Scientist: This site on a DUF4327 family protein from Cyanophyceae mixes basic and acidic side chains with exposed aromatics and leucines. How does an antibody Fv suit both charges while covering the greasy parts?

The target is: MPLLRQHSIVDIQAEVRGLVDRGFLGRKNRIYELCKHFKPAAWEDMERTLEEHGYLLRDCVGDLMGKEAWLSD

The starting Fv is: VH: QVQLPESGPRLVKPSETLSLTCSVSGESISSGGNIWTWIRQHPGKGLEWIGNILFAGYTYYSPSLKTRLTISIDTSKNQFYLRLNSATAADTAVYYCARRHDDDDDDDDDDEEEEVWGQGTTVTVSS VL: DIVMTQSPLSLPVTPGEPASISCRSSQSLLTRDGGAILDWYLQKPGQSPQLLIYLESNRYSGVPDRFSGSGSGTYFTLKISRVEAEDVGVYYCMQDTVKTYTFGQGTKVEIK

Backbone model:
């Protein structure tokens, strides 16, 4: 079976922290709003990883990041 | 302020494509946080979800319609579209477009959860 | 695929009395923060549907406080503490995962 590169939950969390730190995304945004920042195929792969880790597309970005990144802001 | 009139042919012949347009006024269709939706209601029946297109263009389709269904967006015209191929009498319904905006992300933005529906348009599939 | 089942399908009411509509999902709708991705809609006669309750228990803007929602992950209730004549219509629950929306069958509320 051919393997596509798949984002780990840690990779997704790091990307999201980067977007929040640069002001492109807020902690109160919903996870589905991430789709703007990724190509369709990458987004489908991210959705799968998020689902495997119990995240819903309507969950907040802040829940995905864990502790608030307020020290870096 | 946001308005979502549906338009398109009201009579469709069996086996032809059912095509509808939702024209968005009052905001940009590509604004963040928007989920653009098609829903239908058969005569005397309940609501049936057809599909979503997100502000960034990613689509989700009802499994029962997926093989015949295309939802698309044209940001230059501020419109999104429904195409349902191979229409049958079972596709006769009132068709609604709708918008869900879920925006709690802006420090200066007191925007609430917002949902807007079009008035609906009746499409009849008949010879 | 998530199935949503409403009860009752028909609910005759007397103005001033309480009313309750239930909705059951085939899968848990819990969010990570303990709420649920379950909305309630009202479609008044001759109108487009209108949102009443989102994320299980949040009243949409302009919705009177006689409407309330609650739930347990798979079983949800819409309550009207005192029904008014303007509350007639068909009520729908809907699961709202963004990836799919699924409506219940509807509950027709009418004055007895």
């Amino acid at each position: 079976m051919p393997l596509l590169r798949q984002h780990s939950i840690v990779d997704i969390q790091a990307e999201v922290r980067g977007l929040v730190d640069r002001g492109f995304l807020g902690r109160k945004n919903r996870i589905y709003e991430l789709c703007k920042h990724f190509k369709p195929a990458a987004w489908e792969d991210m959705e799968r990883t998020l689902e495997e880790h119990g995240y819903l597309l309507r969950d907040c970005v802040g829940d995905l990041m864990g502790k608030e990144a307020w020290l870096s802001d | 302020q946001v308005q979502l009139p549906e338009s398109g042919p009201r009579l469709v012949k069996p086996s032809e494509t059912l095509s509808l347009t939702c024209s968005v006024s009052g905001e940009s269709i590509s604004s963040g946080g928007n989920i653009w939706t098609w829903i239908r209601q058969h005569p005397g029946k309940g609501l049936e979800w057809i599909g979503n297109i997100l502000f960034a263009g990613y689509t989700y389709y009802s499994p029962s319609l997926k093989t015949r269904l295309t939802i698309s967006i044209d940001t230059s015209k501020n419109q999104f579209y429904l195409r349902l191929n191979s229409a049958t009498a079972a596709d006769t319904a009132v068709y609604y477009c709708a918008r869900r905006h879920d925006d709690d992300d802006d420090d200066d933005d007191d925007d609430e959860e917002e949902e807007v529906w079009g008035q609906g348009t009746t499409v009849t599939v008949s010879s | 695929d998530i199935v949503m089942t409403q009860s009752p399908l028909s609910l005759p009411v007397t103005p001033g009395e309480p009313a309750s509509i239930s909705c059951r999902s085939s899968q848990s709708l819990l969010t990570r923060d303990g709420g649920a991705i379950l909305d309630w809609y009202l479609q008044k006669p001759g109108q487009s549907p209108q949102l009443l309750i989102y994320l299980e228990s949040n009243r949409y803007s302009g919705v009177p406080d006689r409407f309330s929602g609650s739930g347990s992950g798979t079983y949800f209730t819409l309550k009207i503490s005192r029904v008014e004549a303007e509350d007639v219509g068909v009520y729908y629950c809907m699961q709202d995962t963004v990836k799919t929306y699924t409506f219940g069958q509807g509950t027709k509320v009418e004055i007895k």

Colleague: Every structure and binding outcome here is a computed prediction, with nothing measured. Numbering runs sequentially along each chain, and antibody residues are marked heavy or light.

Scientist: In CDR-H2, heavy L54 touches target Y32 and C35, and heavy A56 touches C35 and K36. Light R32 in CDR-L1 hydrogen-bonds to target H53 and D59, and light K99 in CDR-L3 pairs with target E51. Will the target be bound less tightly after heavy L54W + heavy A56Q + light R32S + light K99D?

Colleague: Yes, far less tightly, by prediction. No reliable pose emerges. Putting an acid near target E51 may hurt, but the swaps cannot be separated.

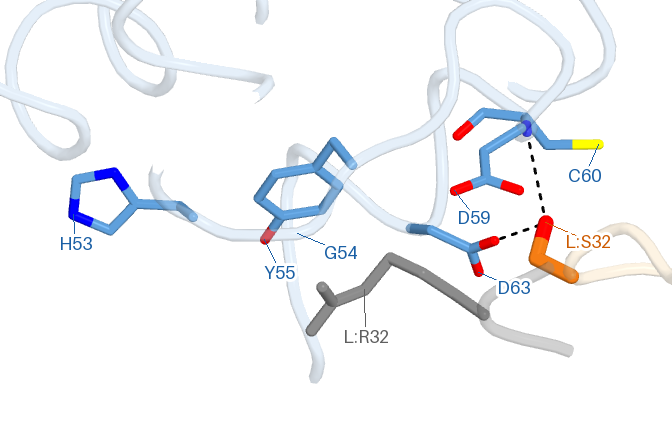
Light R32S near target H53, Y55, D59 and D63, with the old side chain gray, the new orange and the target blue. Throughout, dashed lines are the polar contacts of just the one model drawn; only those that persist from model to model count as bonds in the text.

Scientist: Light D96 in CDR-L3 meets target R58 through packing, a salt bridge and a backbone hydrogen bond. Can light D96K out-bind the starting design?

Colleague: Yes, it is predicted to, and it becomes the incumbent. Only the backbone bond survives there, while heavy G33 gains a backbone bond to target E33 and heavy Y60 reaches target L57. Those adjustments may compensate, but the local contacts do not explain the gain.

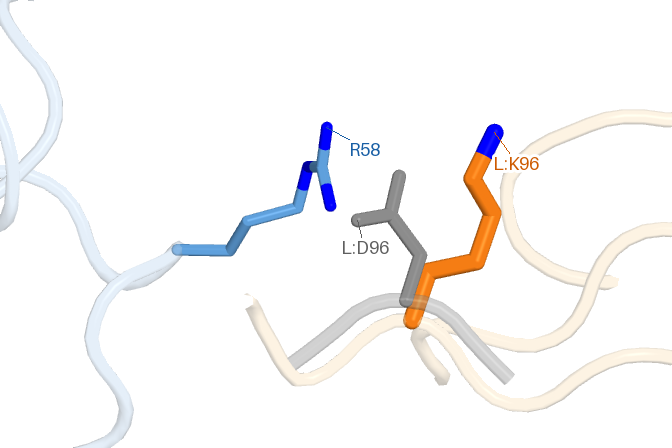
Light D96K beside target R58.

Scientist: Heavy Y60 in CDR-H2 hydrogen-bonds to target W43 and E47. In CDR-H3, heavy R100 lies near target R58 and heavy D106 touches target K28. Light Y101 in CDR-L3 hydrogen-bonds to target R58. What happens with heavy Y60F + heavy R100Y + heavy D106E + light Y101Q?

Colleague: Predicted binding decreases sharply, leaving no dependable pose. Losing the tyrosines' hydrogen bonds is one plausible cause.

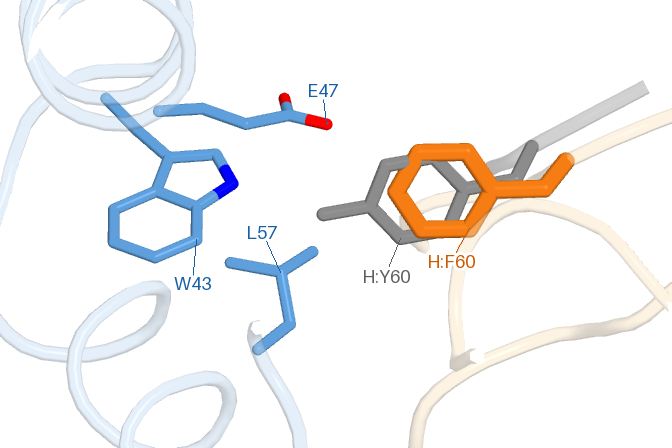
Heavy Y60F with target W43, E47 and L57.

Scientist: Heavy I35 in CDR-H1 rests on target Y32. Heavy D104 in CDR-H3 hydrogen-bonds to target N29, close to E33. Does heavy I35V + heavy D104N impair binding?

Colleague: No, it improves predicted binding, and both swaps carry forward. Valine still touches target Y32, asparagine rests against N29, and heavy D102 gains packing with target R58. The neutral amide probably relieves repulsion from target E33, though neither swap is tested alone.

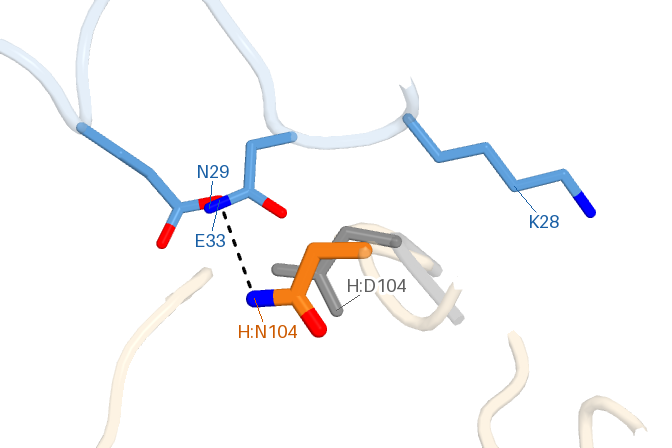
Heavy D104N among target K28, N29 and E33.

Scientist: Heavy N34 in CDR-H1 grazes target Y32, and heavy Y58 in CDR-H2 covers target P40 and W43. Which way does binding move with heavy N34L + heavy Y58I?

Colleague: Downward, in the prediction. Leucine remains marginal, while isoleucine keeps the packing partners and adds target C35. Heavy D102 loses its packing against target R58. A broad ring may suit this helical patch better than a branched chain.

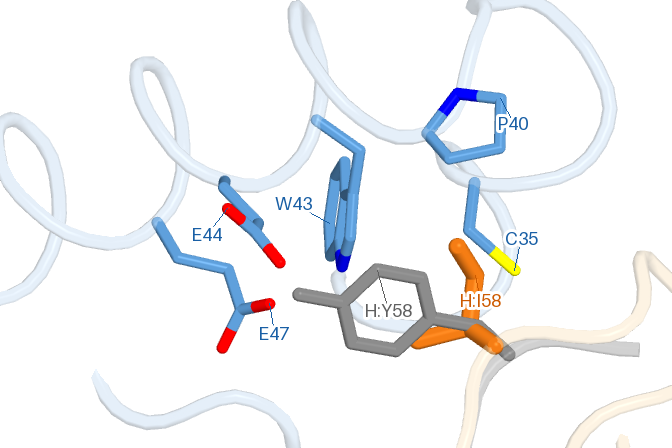
Heavy Y58I near target C35, P40 and W43.

Scientist: Light I37 in CDR-L1 touches target L56 and R58, while light L55 in CDR-L2 has no steady partner. In CDR-L3, light T97 grazes target L57 and light Y101 bonds to target R58. Is binding looser after light I37V + light L55F + light T97Q + light Y101V?

Colleague: Yes, it is modelled as looser. Light V37 keeps its partners, phenylalanine reaches target R30 and R58, and glutamine meets target L56. Light V101 loses contact, so the missing hydrogen bond may outweigh the added packing.

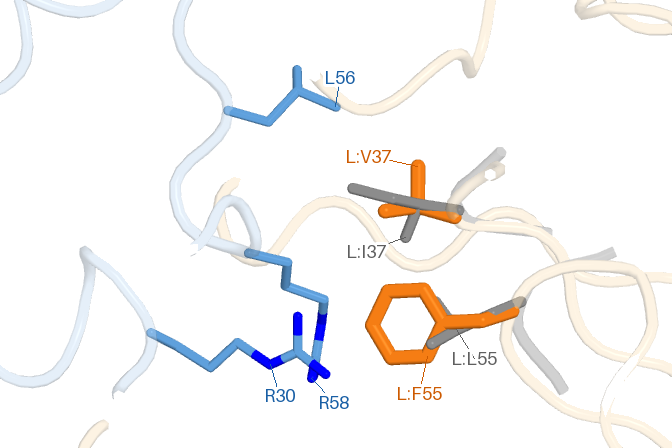
Light I37V + light L55F with target R30, L56 and R58.

Scientist: Heavy G33 in CDR-H1 makes backbone hydrogen bonds to target Y32 and E33. Can heavy G33R out-bind the incumbent?

Colleague: No, it is predicted to fall far short. The bond to target E33 disappears, no salt bridge replaces it, and heavy Y58 leaves target P40. This close approach to the helix probably depends on glycine's small size or flexibility.

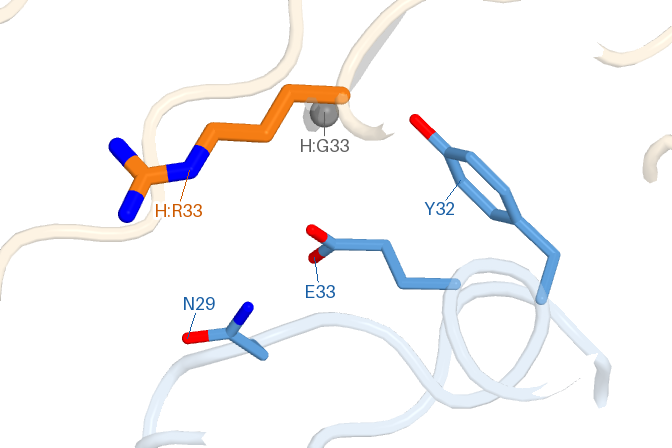
Heavy G33R beside target N29, Y32 and E33.

Scientist: Heavy Y60 bonds to target W43 and E47, while heavy D103 in CDR-H3 skims target K28 and R30. What follows heavy Y60H + heavy D103Y?

Colleague: Computed binding decreases greatly, with no trustworthy pose. Histidine may be too short to replace tyrosine's hydroxyl. That fits the round containing heavy Y60F, though both include other swaps.

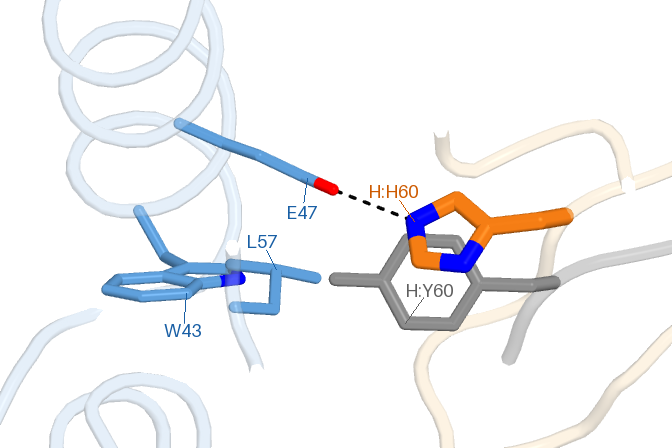
Heavy Y60H with target W43, E47 and L57.

Scientist: Light R32 bonds to the target's H53 backbone and lies against Y55, D59 and D63. Light T97 grazes target L57. Does light R32L + light T97Q impair binding?

Colleague: Yes, predicted binding is badly impaired. Leucine keeps the packing but loses the hydrogen bonds, and glutamine only skims target L56 and R58. Arginine's polar reach likely suits this acidic patch better.

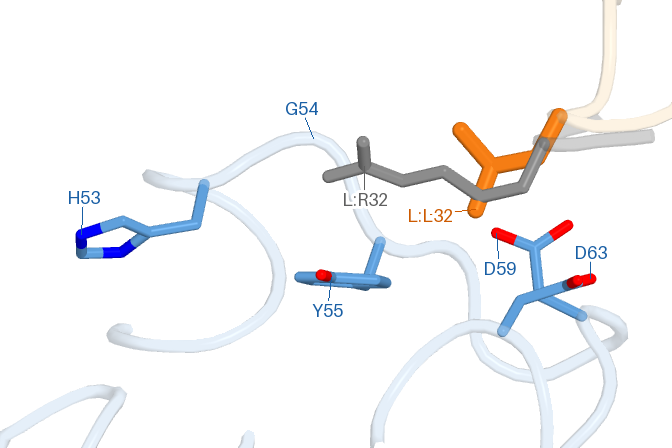
Light R32L near target H53, Y55, D59 and D63.

Scientist: Heavy D103 only skims target K28 and R30, and light L55 lacks a steady partner. Which direction does heavy D103F + light L55F take?

Colleague: Neither: predicted binding is about level, so the incumbent stays. Heavy F103 rests on target K28, and light F55 on target R30 and R58. Heavy D102 loses packing against target R58, perhaps cancelling any benefit.

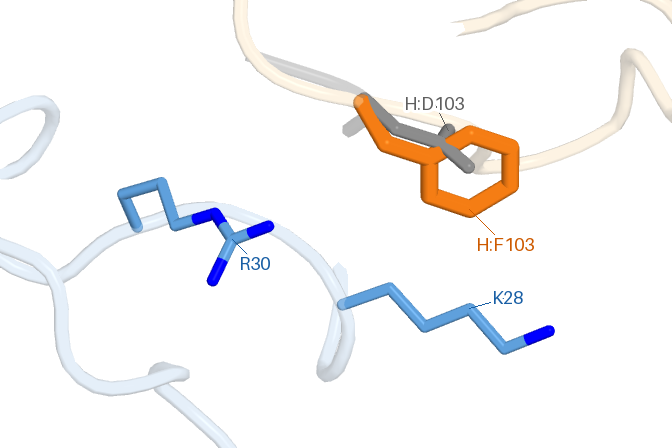
Heavy D103F beside target K28 and R30.

Scientist: In CDR-H3, heavy D106 brushes target G26 through K28, and heavy D109 has no stable contact. Light D33 in CDR-L1 grazes target D63, and light K99 pairs with target E51. Is the target held less tightly after heavy D106N + heavy D109Y + light D33Q + light K99Y?

Colleague: Yes, much less tightly in the model, and no pose is convincing. The lysine's salt bridge is the only firm contact among these, making its loss the leading suspect.

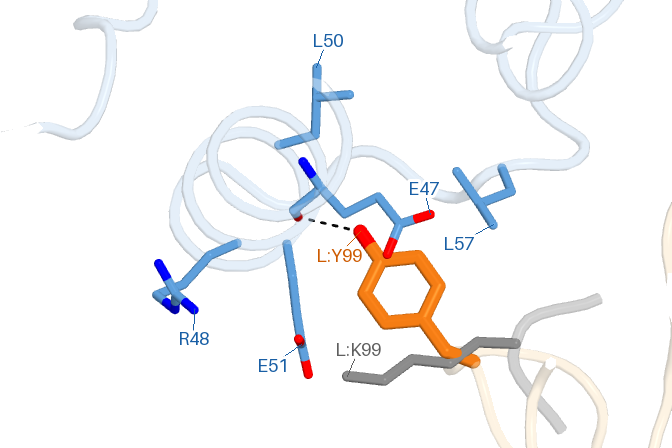
Light K99Y near target E47, E51 and L57.

Scientist: Can light D33V alone, removing that acid at the edge of target D63, out-bind the incumbent?

Colleague: No, the prediction is a tie, and the swap is dropped. Valine also just grazes target D63. Light R32 loses its contacts with target D59 and D63, suggesting that those are dispensable or that removing the acid compensates.

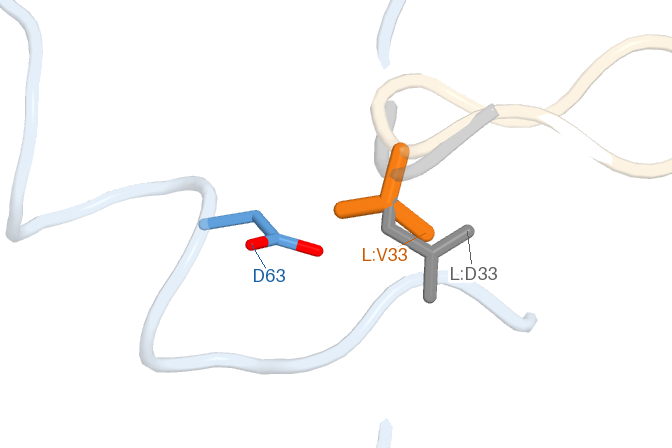
Light D33V beside target D63.

Scientist: Light L30 in CDR-L1 brushes target L56, and light Y101 bonds to target R58. What happens with light L30I + light Y101W?

Colleague: Expected binding decreases steeply. Isoleucine loses contact, tryptophan lies against target R58 without the hydrogen bond, and heavy Y60 loses its bond to target W43. The larger ring may disturb the fit.

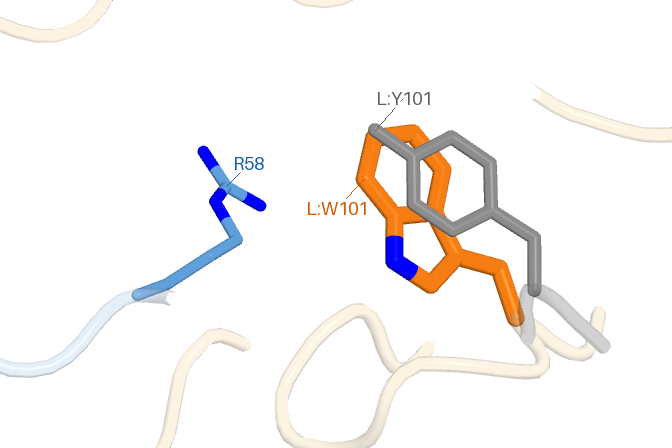
Light Y101W beside target R58.

Scientist: Heavy D103 is at the fringe of target K28 and R30, as light L30 is at target L56. Does heavy D103E + light L30V impair binding?

Colleague: No, predicted binding is left intact, and the incumbent stays. Both contacts remain faint, so these edge positions seem to tolerate conservative swaps.

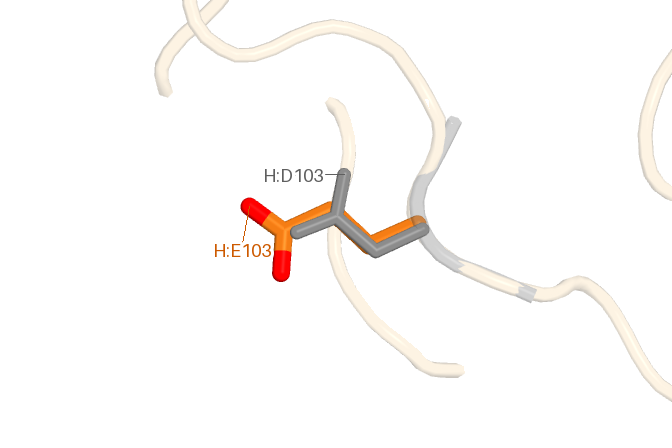
Heavy D103E, with no target residue close enough to draw.

Scientist: In CDR-H1, heavy G32 grazes target E33 and heavy N34 grazes target Y32. Heavy F55 in CDR-H2 now has no steady partner, and light I37 touches target L56 and R58. Which way does heavy G32S + heavy N34T + heavy F55S + light I37V go?

Colleague: Upward: predicted binding improves, giving a new incumbent. The swapped positions keep much the same contacts, while heavy Y58 gains a hydrogen bond to target E44 and heavy A56 leaves target C35. A subtle reseating may be responsible, but no single swap earns the credit.

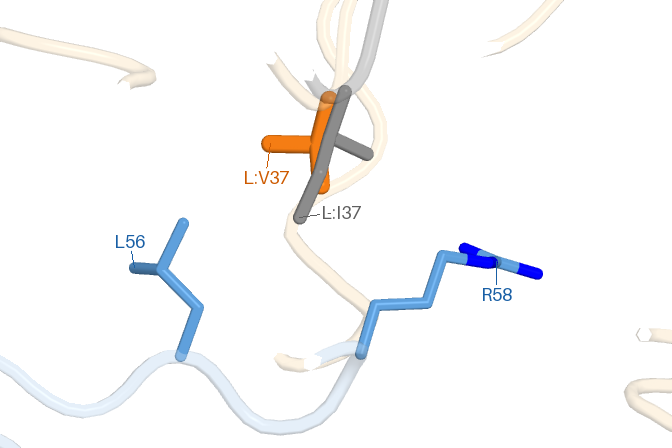
Light I37V with target L56 and R58.

Scientist: Light K99 still forms its salt bridge with target E51. Will binding be less tight after light K99L?

Colleague: Yes, less tight, as computed. Leucine finds target Y32 and L57, but the bridge is gone and contacts shift elsewhere. This lone swap suggests that charge pairing is worth more here than hydrophobic packing.

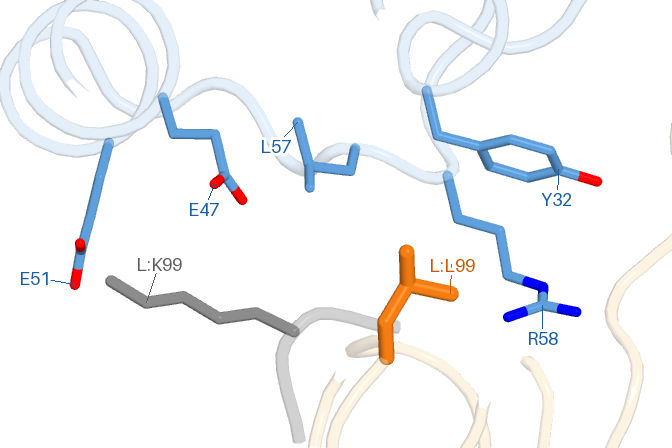
Light K99L among target Y32, E51 and L57.

Scientist: Heavy S32 grazes target E33, heavy L54 touches target Y32 and C35, and heavy A56 touches target K36. Light R32 holds the target patch around H53 and D59. Can heavy S32H + heavy L54W + heavy A56W + light R32Y beat the incumbent?

Colleague: No, its predicted binding falls far short, without a credible pose. The added rings may crowd the interface, and the arginine is lost too.

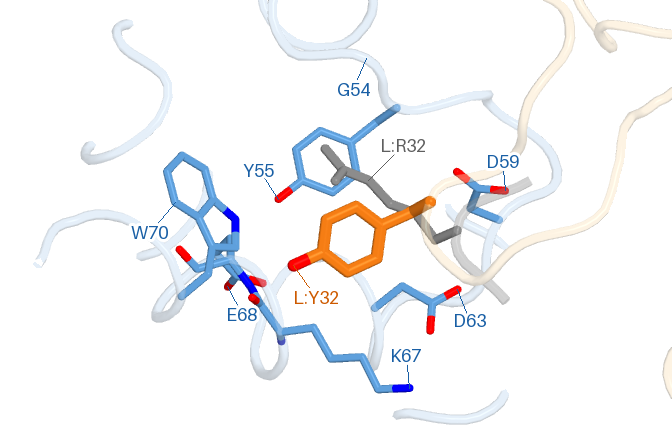
Light R32Y near target Y55, D59 and D63.

Scientist: Heavy D102 in CDR-H3 forms a salt bridge with target R58, bonds to Y32 and touches R30. Heavy R100 sits near target R58. Light L55 skims target R30 and R58, and light T97 skims target L56 and L57. What does heavy R100T + heavy D102L + light L55S + light T97R do?

Colleague: Predicted binding decreases. Leucine packs against target Y32 and R58, with backbone bonds to R30 and R58. Threonine has no steady partner, serine grazes target R58, and the new arginine meets target L56. Losing the salt bridge may outweigh any relief of repulsion.

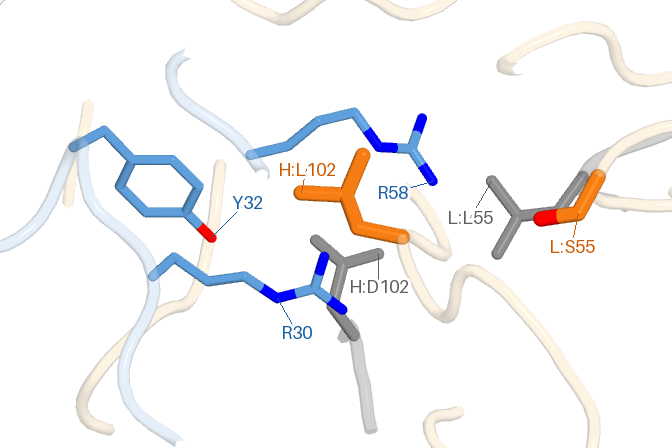
Heavy D102L + light L55S near target R30, Y32 and R58, with the old binder laid onto the new pose.

Scientist: Which design is best overall?

Colleague: The one carrying heavy G32S + heavy N34T + heavy I35V + heavy F55S + heavy D104N + light I37V + light D96K. It is predicted to bind far better than the start, with a confidently modelled interface.

Its sequence is: VH: QVQLPESGPRLVKPSETLSLTCSVSGESISSSGTVWTWIRQHPGKGLEWIGNILSAGYTYYSPSLKTRLTISIDTSKNQFYLRLNSATAADTAVYYCARRHDDNDDDDDDDEEEEVWGQGTTVTVSS VL: DIVMTQSPLSLPVTPGEPASISCRSSQSLLTRDGGAVLDWYLQKPGQSPQLLIYLESNRYSGVPDRFSGSGSGTYFTLKISRVEAEDVGVYYCMQKTVKTYTFGQGTKVEIK

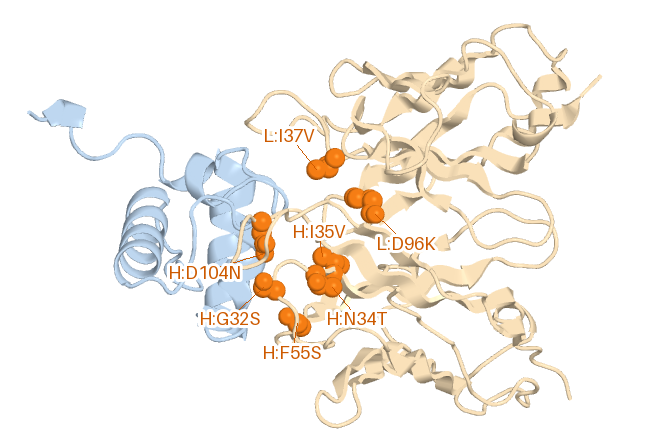
The final complex, with the target pale blue, the binder pale orange and side chains that differ from the start as orange spheres.

Scientist: What does this target want from a binder?

Colleague: The predictions favor charges matched patch by patch: lysine at light 99 for target E51, arginine at light 32 near target H53 and D59, aspartate at heavy 102 for target R58, and a neutral amide at heavy 104 beside target E33. Light 96 is the exception, preferring lysine to aspartate despite neighboring target R58.

They also favor glycine at heavy 33, hydrogen-bonding tyrosines at heavy 58, heavy 60 and light 101, and modest aliphatic side chains at heavy 35, heavy 54, light 37 and light 98. Much of this rests on grouped swaps or contacts alone, with the clearest evidence at heavy 33, light 96 and light 99. They argue against adding bulk where the fit is close, and against trading well-placed polar contacts for extra hydrophobic packing.